# Fitting an antibody to a helix-hairpin-helix domain

How does an antibody grip loops that offer so few side chains to hold? The target is a helix-hairpin-helix DNA-binding motif class 1 domain-containing protein from Streptococcaceae. The site combines two glycine-rich loops with helices bearing both positive and negative charges, so a binder has to accommodate bare backbone and charged surface side by side.

All structures here, and all gains, losses and ties, are computed rather than measured.

Target: MRLTSTTGKLNINKASLSELQEISGIGAKRAQDIIDTRDSRGGFKKLEDLKEVSGIGEKTLERLKEAIRLD

Starting antibody Fv: VH: EVQLVESGGGLVQPGGSLRLSCVASGFTFSSFDMNWVRQAPGKGLEWLSYISHNSISIYYADSVKGRFTISRDNAKNSMYLQMNSLRAEDTAVYYCVRIPASFDDGPDPDNLASWGQGTLVTVSS VL: DIVMTQSPLSLPVTPGEPASISCRSSQSLDFLGYILLDWYLQKPGQSPQLLIYLASNRASGVPDRFSGSGSGTDFTLKISRVEAEDVGVYYCMQDSQPITFGQGTRLEIK

The two are predicted to dock like this:
């Protein structure tokens, strides 16, 4: 189990499809969308880049930030 | 003032091809995810394909995967469905459907989901 | 895929009486605090029109006799007093996994 399992924040640039789905409110489609966007960019440079993912806006990004980190 | 106008439907033989277009107006097309949905005569609604606002995410229903290709051209406010290897069961009205890219703007009427009028595709010998 | 199951599939209603339509999903429809469940009405000969979005919000121009509720996997559309213009087929739709629709509920005046 990685350090970012149920008690820590997931590294958004390294998380797997199954790890992303462990985030409350993230299903298979959104998890795949995150990965596809990450891959198309060569990684996220800042958390605001996640707004490129469909369904993620300012308020949903703030919720998502509770479960993810960027290094 | 939101408008979605499908075109390109018609009569086609089994095994044939057809290209549907959806032209959008009255909103910022590049801010919205787009879908194709069809309805066979007397039947319910069937989702077919999705393309995200930036074309990064694309999905297909199993019933059309490998035969249909969704695309969009944000500069022309247009979405397309290339339909190959058509079968009799593909006979339906095809709808263009706009979905917001973000839910944070939900109460704004100009950001809600909307549907075109549909275009009829008939696959028959 | 998330399976959406509606009941009843046929709903004859006396004008002025209430109506209730159930929709059940095979998985939770939560997305970061939003419930991705919409209700549509398709009147005869028309495209589907949005009634309720995010489980409980009425779309612009929808009369307040329409209300949506539910959480988890169980959702309900209620019409407090059915009118003649409410005739058509009602669909629930989810967008937390590739879009899927319920089978439809045909509402008719009896």
């Amino acid at each position: 189990m990685r350090l970012t399992s149920t008690t820590g924040k997931l590294n958004i640039n390294k998380a797997s499809l199954s790890e992303l789905q462990e985030i409350s409110g993230i299903g298979a489609k959104r998890a795949q969308d995150i990965i596809d966007t990450r891959d198309s960019r060569g990684g996220f440079k800042k958390l605001e880049d996640l707004k490129e993912v469909s369904g993620i806006g300012e308020k949903t990004l703030e919720r998502l930030k509770e479960a993810i980190r960027l290094d | 003032e939101v408008q979605l106008v499908e075109s390109g439907g018609g009569l086609v033989q089994p095994g044939g091809s057809l290209r549907l277009s959806c032209v959008a107006s009255g909103f910022t097309f590049s801010s919205f995810d787009m879908n194709w949905v069809r309805q066979a005569p007397g039947k319910g609604l069937e989702w077919l394909s999705y393309i995200s606002h930036n074309s990064i995410s694309i999905y297909y229903a199993d019933s059309v995967k490998g035969r249909f290709t969704i695309s969009r051209d944000n500069a022309k406010n247009s979405m397309y469905l290339q339909m190959n290897s058509l079968r009799a069961e593909d006979t339906a009205v095809y709808y263009c459907v706009r979905i917001p890219a973000s839910f944070d703007d939900g109460p704004d009427p100009d950001n809600l989901a909307s549907w075109g009028q549909g275009t009829l595709v008939t696959v028959s010998s | 895929d998330i399976v959406m199951t509606q009941s009843p599939l046929s709903l004859p209603v006396t004008p002025g009486e209430p109506a209730s339509i159930s929709c059940r999903s095979s998985q939770s429809l939560d997305f970061l605090g939003y419930i991705l469940l919409d209700w549509y009405l398709q009147k005869p000969g028309q495209s589907p029109q949005l009634l309720i979005y995010l489980a409980s919000n009425r779309a612009s121009g929808v009369p307040d006799r329409f209300s949506g509720s539910g959480s988890g996997t169980d959702f309900t559309l209620k019409i407090s007093r059915v009118e003649a213009e409410d005739v058509g087929v009602y669909y629930c739709m989810q967008d937390s996994q590739p879009i899927t629709f319920g089978q439809g509920t045909r509402l008719e005046i009896k």

Numbering is sequential along each chain. Antibody residues carry VH or VL, and all others belong to the target. Each design is built on and compared with the current lead, initially the starting antibody.

## 1. What does VL S96->Y do in CDR-L3?

Prediction: affinity is higher, and this design becomes the current lead. Serine only grazes target K29. Tyrosine lies against G25 and G27 and hydrogen-bonds to their backbone, while its own backbone bonds to R30. Glycines leave room for a ring to approach, which probably explains the gain.

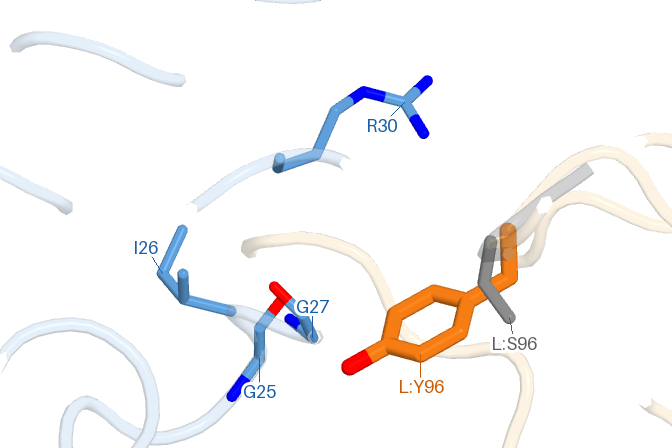
VL S96->Y near target G25, G27 and R30, with the old side chain gray, the new one orange and the target blue. These views use one predicted model apiece and draw its polar contacts as dashes; only those that persist from model to model count as bonds in the text.

## 2. How does VH S57->R fare in CDR-H2?

Prediction: a large loss. Serine hydrogen-bonds to target D33. Arginine might seem a natural partner for that acid, but the complex can no longer be placed reliably. The long side chain may simply not fit.

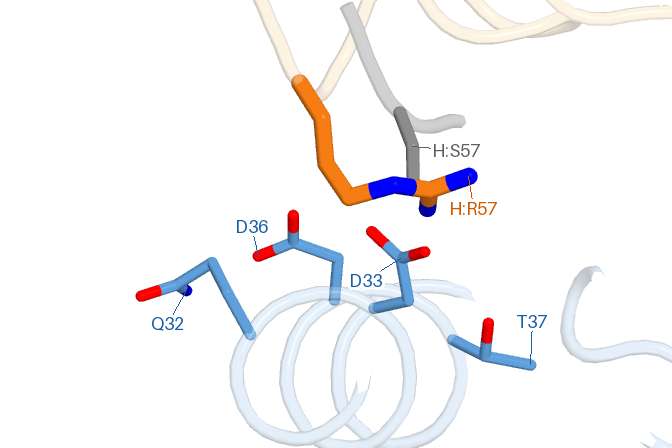
VH S57->R near target Q32, D33, D36 and T37.

## 3. What happens with VH Y59->G and VH S102->I?

Prediction: affinity is much lower. The CDR-H2 tyrosine rests against and hydrogen-bonds to target K29 and D33, whereas the CDR-H3 serine merely brushes G55 to G57. The mutant has no dependable pose. Removing the ring is a plausible cause, but the mutations are not separated.

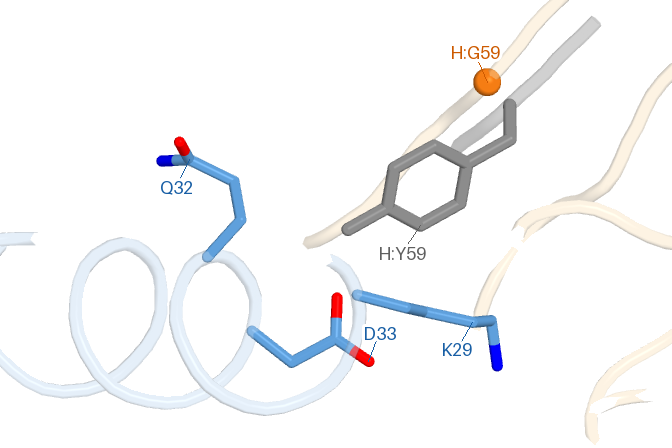
VH Y59->G near target K29, Q32 and D33.

## 4. What about VH S57->P with VH Y59->L?

Prediction: the pair brings a large loss. Proline touches target D33 and leucine hardly reaches K29. Neither has a hydroxyl, so both hydrogen bonds to D33 disappear. New contacts elsewhere, including a salt bridge from VL D95 to K29, apparently cannot compensate.

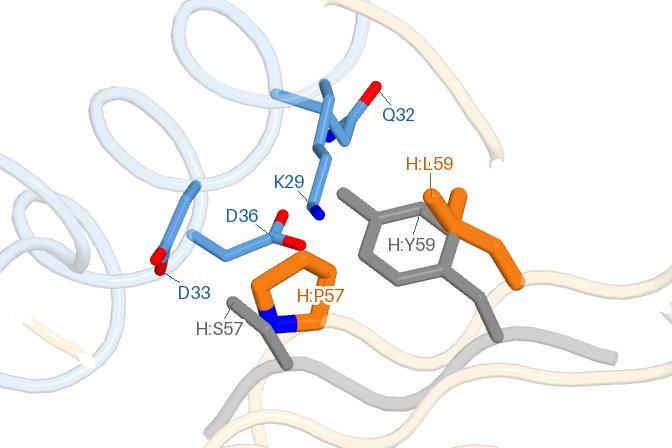
VH S57->P and VH Y59->L near target K29, Q32, D33 and D36.

## 5. Does VL L36->Q matter in CDR-L1?

Prediction: affinity is about the same, so the current lead stays. Both side chains only skim target R30, suggesting a peripheral position. The backbone bond from VL Y96 to R30 drops out at no evident cost.

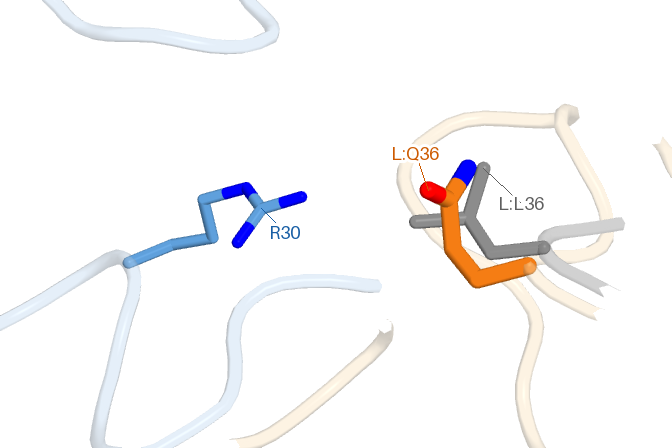
VL L36->Q near target R30.

## 6. How do VL Y96->R and VL Q97->N fare together?

Prediction: affinity falls steeply. These CDR-L3 residues bond to the target backbone at G25, G27 and K29, and replacing them leaves the pose uncertain. Arginine brings positive charge near K29 and R30, while asparagine shortens the amide's reach. Either could be responsible.

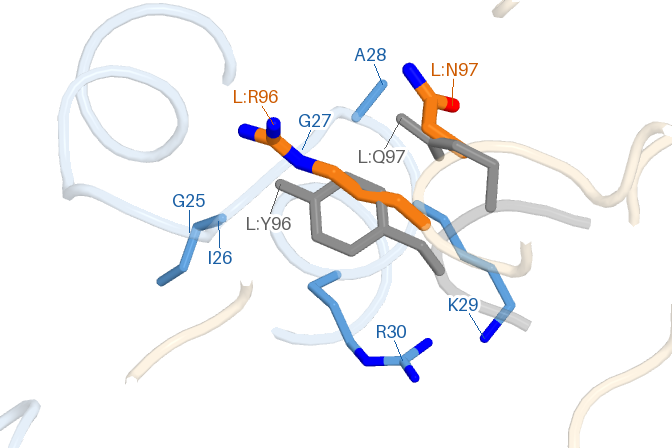
VL Y96->R and VL Q97->N near target G25 to R30.

## 7. What follows from VL D30->T and VL F31->Q?

Prediction: a large loss. In CDR-L1, the aspartate is a marginal neighbour of target G25, and threonine makes no lasting contact. Phenylalanine spans I26, R30 and G55, while glutamine keeps only R30, adding a hydrogen bond. Two VH bonds to S54 and G55 also vanish. A ring bridging both loops may be valuable, though neither mutation is tested alone.

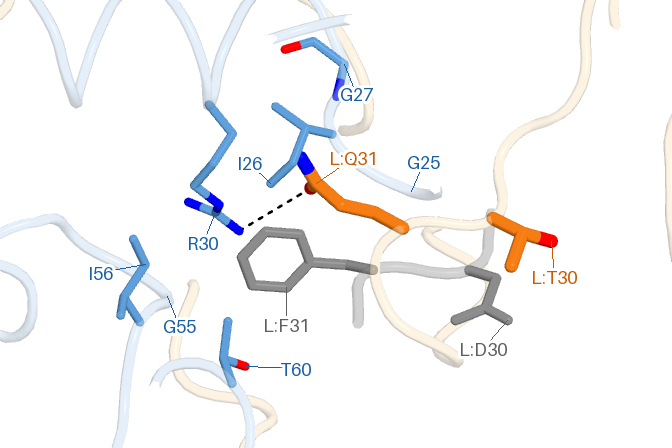
VL D30->T and VL F31->Q near target G25, I26, R30 and G55.

## 8. What does VH A101->D do in CDR-H3?

Prediction: affinity is lower. The backbone hydrogen bond to target G55 survives, and aspartate adds contact with S54. The contacts do not explain the loss, although partly burying a charge could be costly.

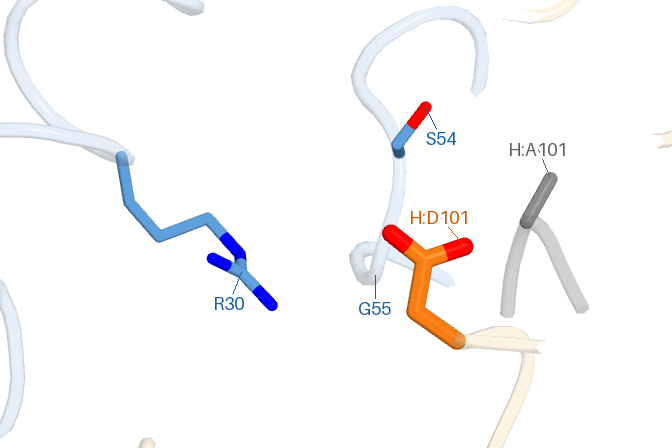
VH A101->D near target R30, S54 and G55, with the old binder laid onto the new pose.

## 9. Does VL Y34->F make a difference?

Prediction: essentially no change, and the mutation is not kept. This CDR-L1 ring still sits against target T60 and now also meets K59. The hydroxyl appears dispensable.

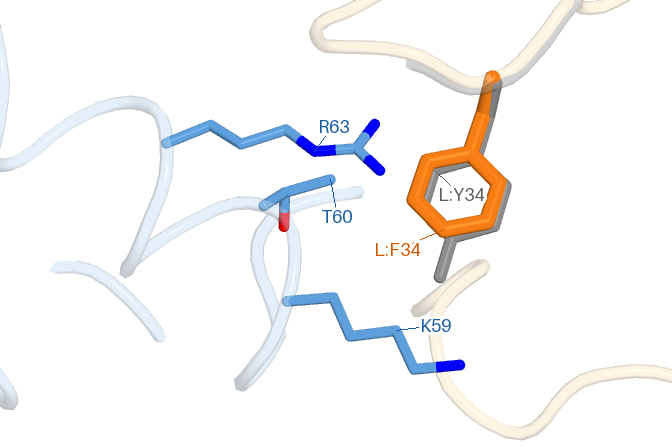
VL Y34->F near target K59, T60 and R63.

## 10. What does VL P98->L do in CDR-L3?

Prediction: a gain, making this the current lead. Proline rests against target K29, while leucine makes only glancing contact, so the contacts offer no explanation. Removing proline's constraint might help the loop settle.

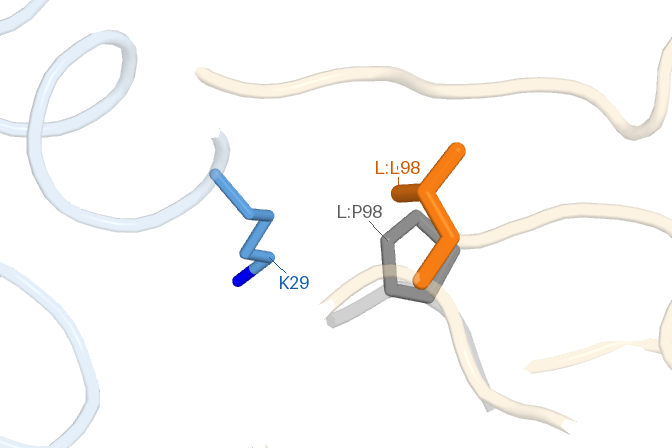
VL P98->L near target K29.

## 11. How do VH D33->H and VL L32->V combine?

Prediction: affinity is far lower. In CDR-H1, aspartate's hydrogen bond to target S54 gives way to a histidine bond to its backbone, and VH Y50 loses its bond to S54. In CDR-L1, leucine contacts I26 and T60, but valine leaves I26 for R63 and L64. Either rearrangement could carry the cost.

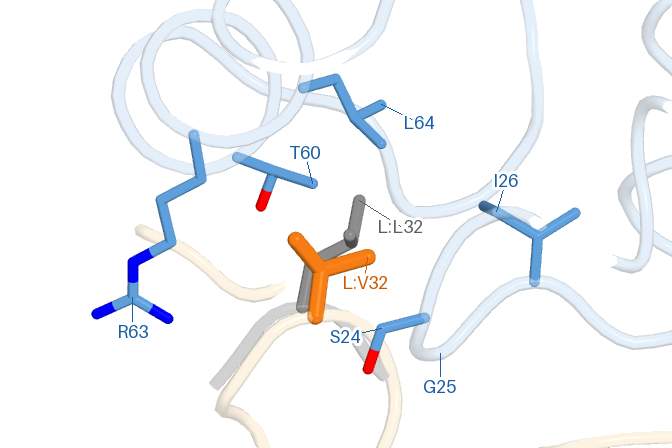
VL L32->V near target I26, T60, R63 and L64.

## 12. What happens with VL Y34->K?

Prediction: this mutation brings a loss. Tyrosine leans on target T60, which lysine scarcely contacts. Since phenylalanine is tolerated, the ring seems to matter, and positive charge near K59 may also hurt.

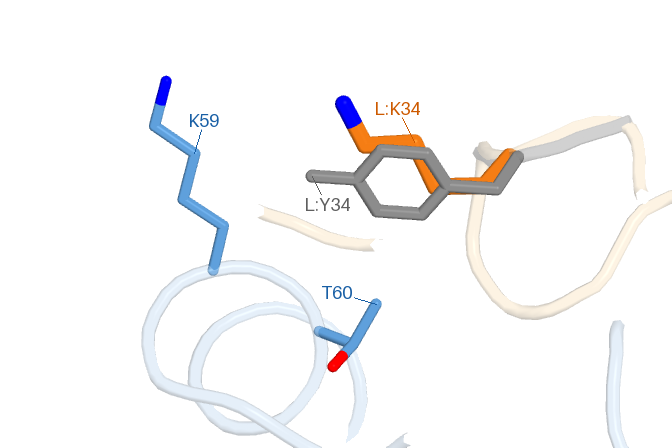
VL Y34->K near target K59 and T60.

## 13. How does VH Y50->E fare in CDR-H2?

Prediction: affinity holds roughly level, and the current lead is retained. Tyrosine lies along target K29 and hydrogen-bonds to K29 and S54. Glutamate replaces these with a salt bridge to K29, apparently an even trade.

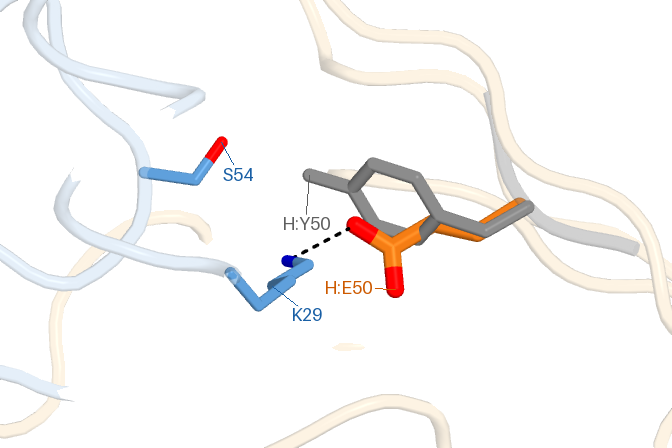
VH Y50->E near target K29 and S54.

## 14. What about VH Y50->R?

Prediction: affinity is lower. Arginine still contacts target K29, but loses tyrosine's hydrogen bonds and puts two positive charges close together. Repulsion would fit the tolerance of both tyrosine and glutamate here.

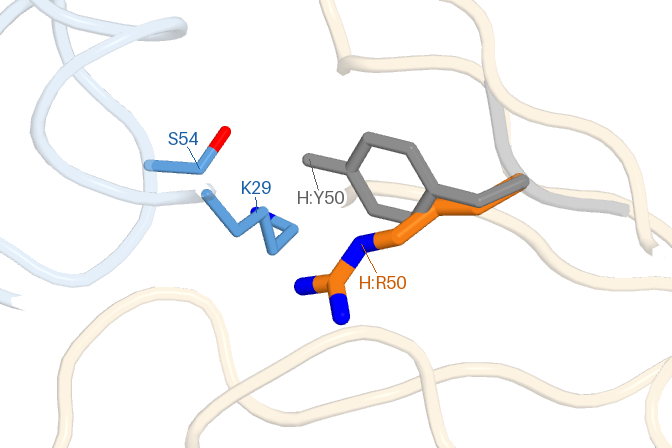
VH Y50->R near target K29 and S54.

## 15. Does VH F103->V matter in CDR-H3?

Prediction: no appreciable change, so the current lead stands. Phenylalanine covers target G55, while valine just brushes G55 and T60. This ring seems to contribute little.

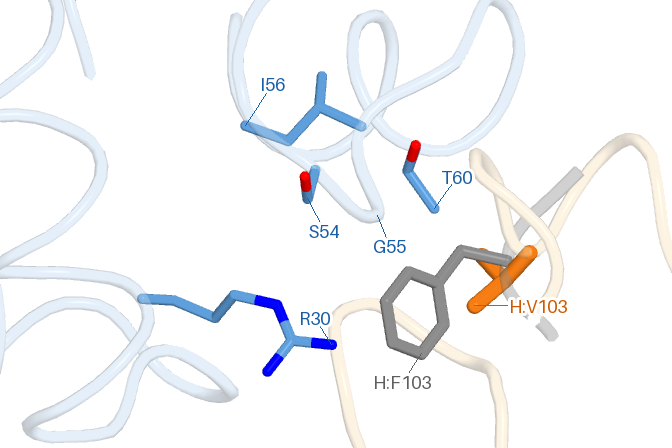
VH F103->V near target G55 and T60.

## 16. What does VL L32->Q do on its own?

Prediction: a large loss. Glutamine keeps target T60, reaches L64 and forms hydrogen bonds with S24 and R63. However, it gives up leucine's contact with I26, as valine did, and VL Y34 loses T60. This partly nonpolar patch probably suits leucine better than an amide.

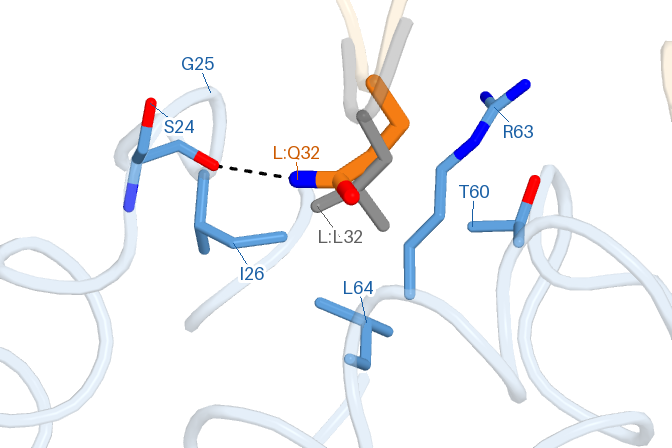
VL L32->Q near target S24, I26, T60, R63 and L64.

## 17. What happens with VH H53->Y and VH F103->Y?

Prediction: affinity is higher, and the pair enters the current lead. In CDR-H2, histidine only grazes target E52 and S54, whereas tyrosine hydrogen-bonds to the E52 backbone. VH Y103 loses the ring's steady contact with G55, but VH A101 and VH S102 settle against S54 and G55. Hydrogen bonds from VH Y50 to S54 and VL Y96 to G25 disappear. The E52 bond may help, but neither mutation can be credited alone.

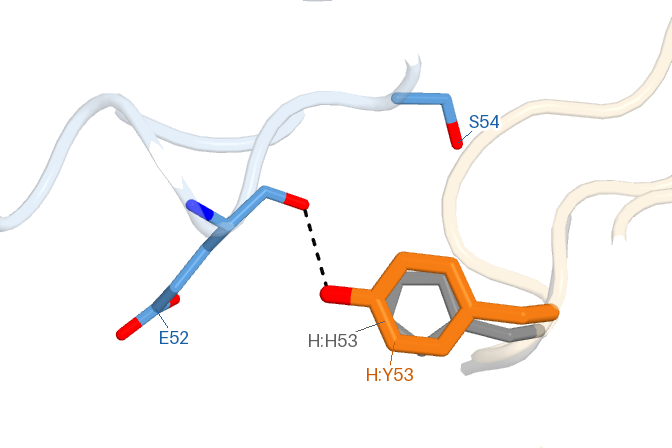
VH H53->Y near target E52 and S54.

## What does this target want from a binder?

Design 17 is the best overall, carrying VL S96->Y, VL P98->L, VH H53->Y and VH F103->Y. Its interface is modelled with confidence, and its predicted affinity is far higher than the starting antibody's.

Final design: VH: EVQLVESGGGLVQPGGSLRLSCVASGFTFSSFDMNWVRQAPGKGLEWLSYISYNSISIYYADSVKGRFTISRDNAKNSMYLQMNSLRAEDTAVYYCVRIPASYDDGPDPDNLASWGQGTLVTVSS VL: DIVMTQSPLSLPVTPGEPASISCRSSQSLDFLGYILLDWYLQKPGQSPQLLIYLASNRASGVPDRFSGSGSGTDFTLKISRVEAEDVGVYYCMQDYQLITFGQGTRLEIK

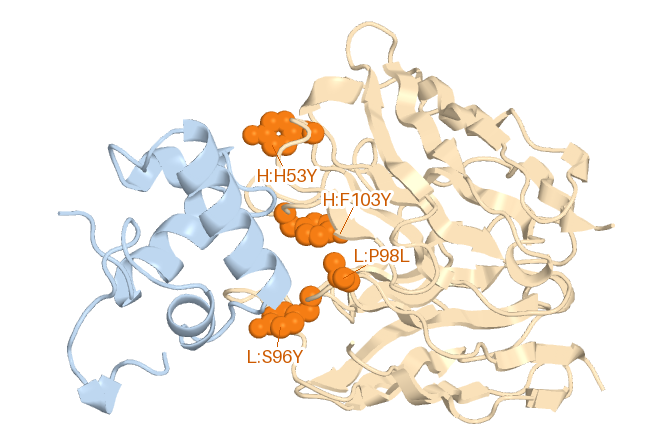
The whole final complex, with the target pale blue, the binder pale orange and the changed side chains as orange spheres.

Around the target's G25 to G27 loop, the predictions favor tyrosine at VL 96 and leucine at VL 32, with an aromatic ring at VL 34 against T60. Leucine is preferred to proline at VL 98, for unclear reasons. Paired mutations more tentatively support VL F31 across both loops, VL Q97 beside the K29 backbone and VH Y53 reaching E52.

At target D33, they favor keeping the hydroxyls of VH S57 and VH Y59. Beside K29, VH 50 accepts tyrosine or glutamate. Along the other loop, VH D33 bonds to S54 and VH D104 to the backbone from G57 to T60, though neither is tested alone. VL 36 and VH 103 look more permissive.

The predictions argue against arginine at VH 50 or VH 57, lysine at VL 34, aspartate at VH 101, and trading the nonpolar contact at VL 32 for extra hydrogen bonds.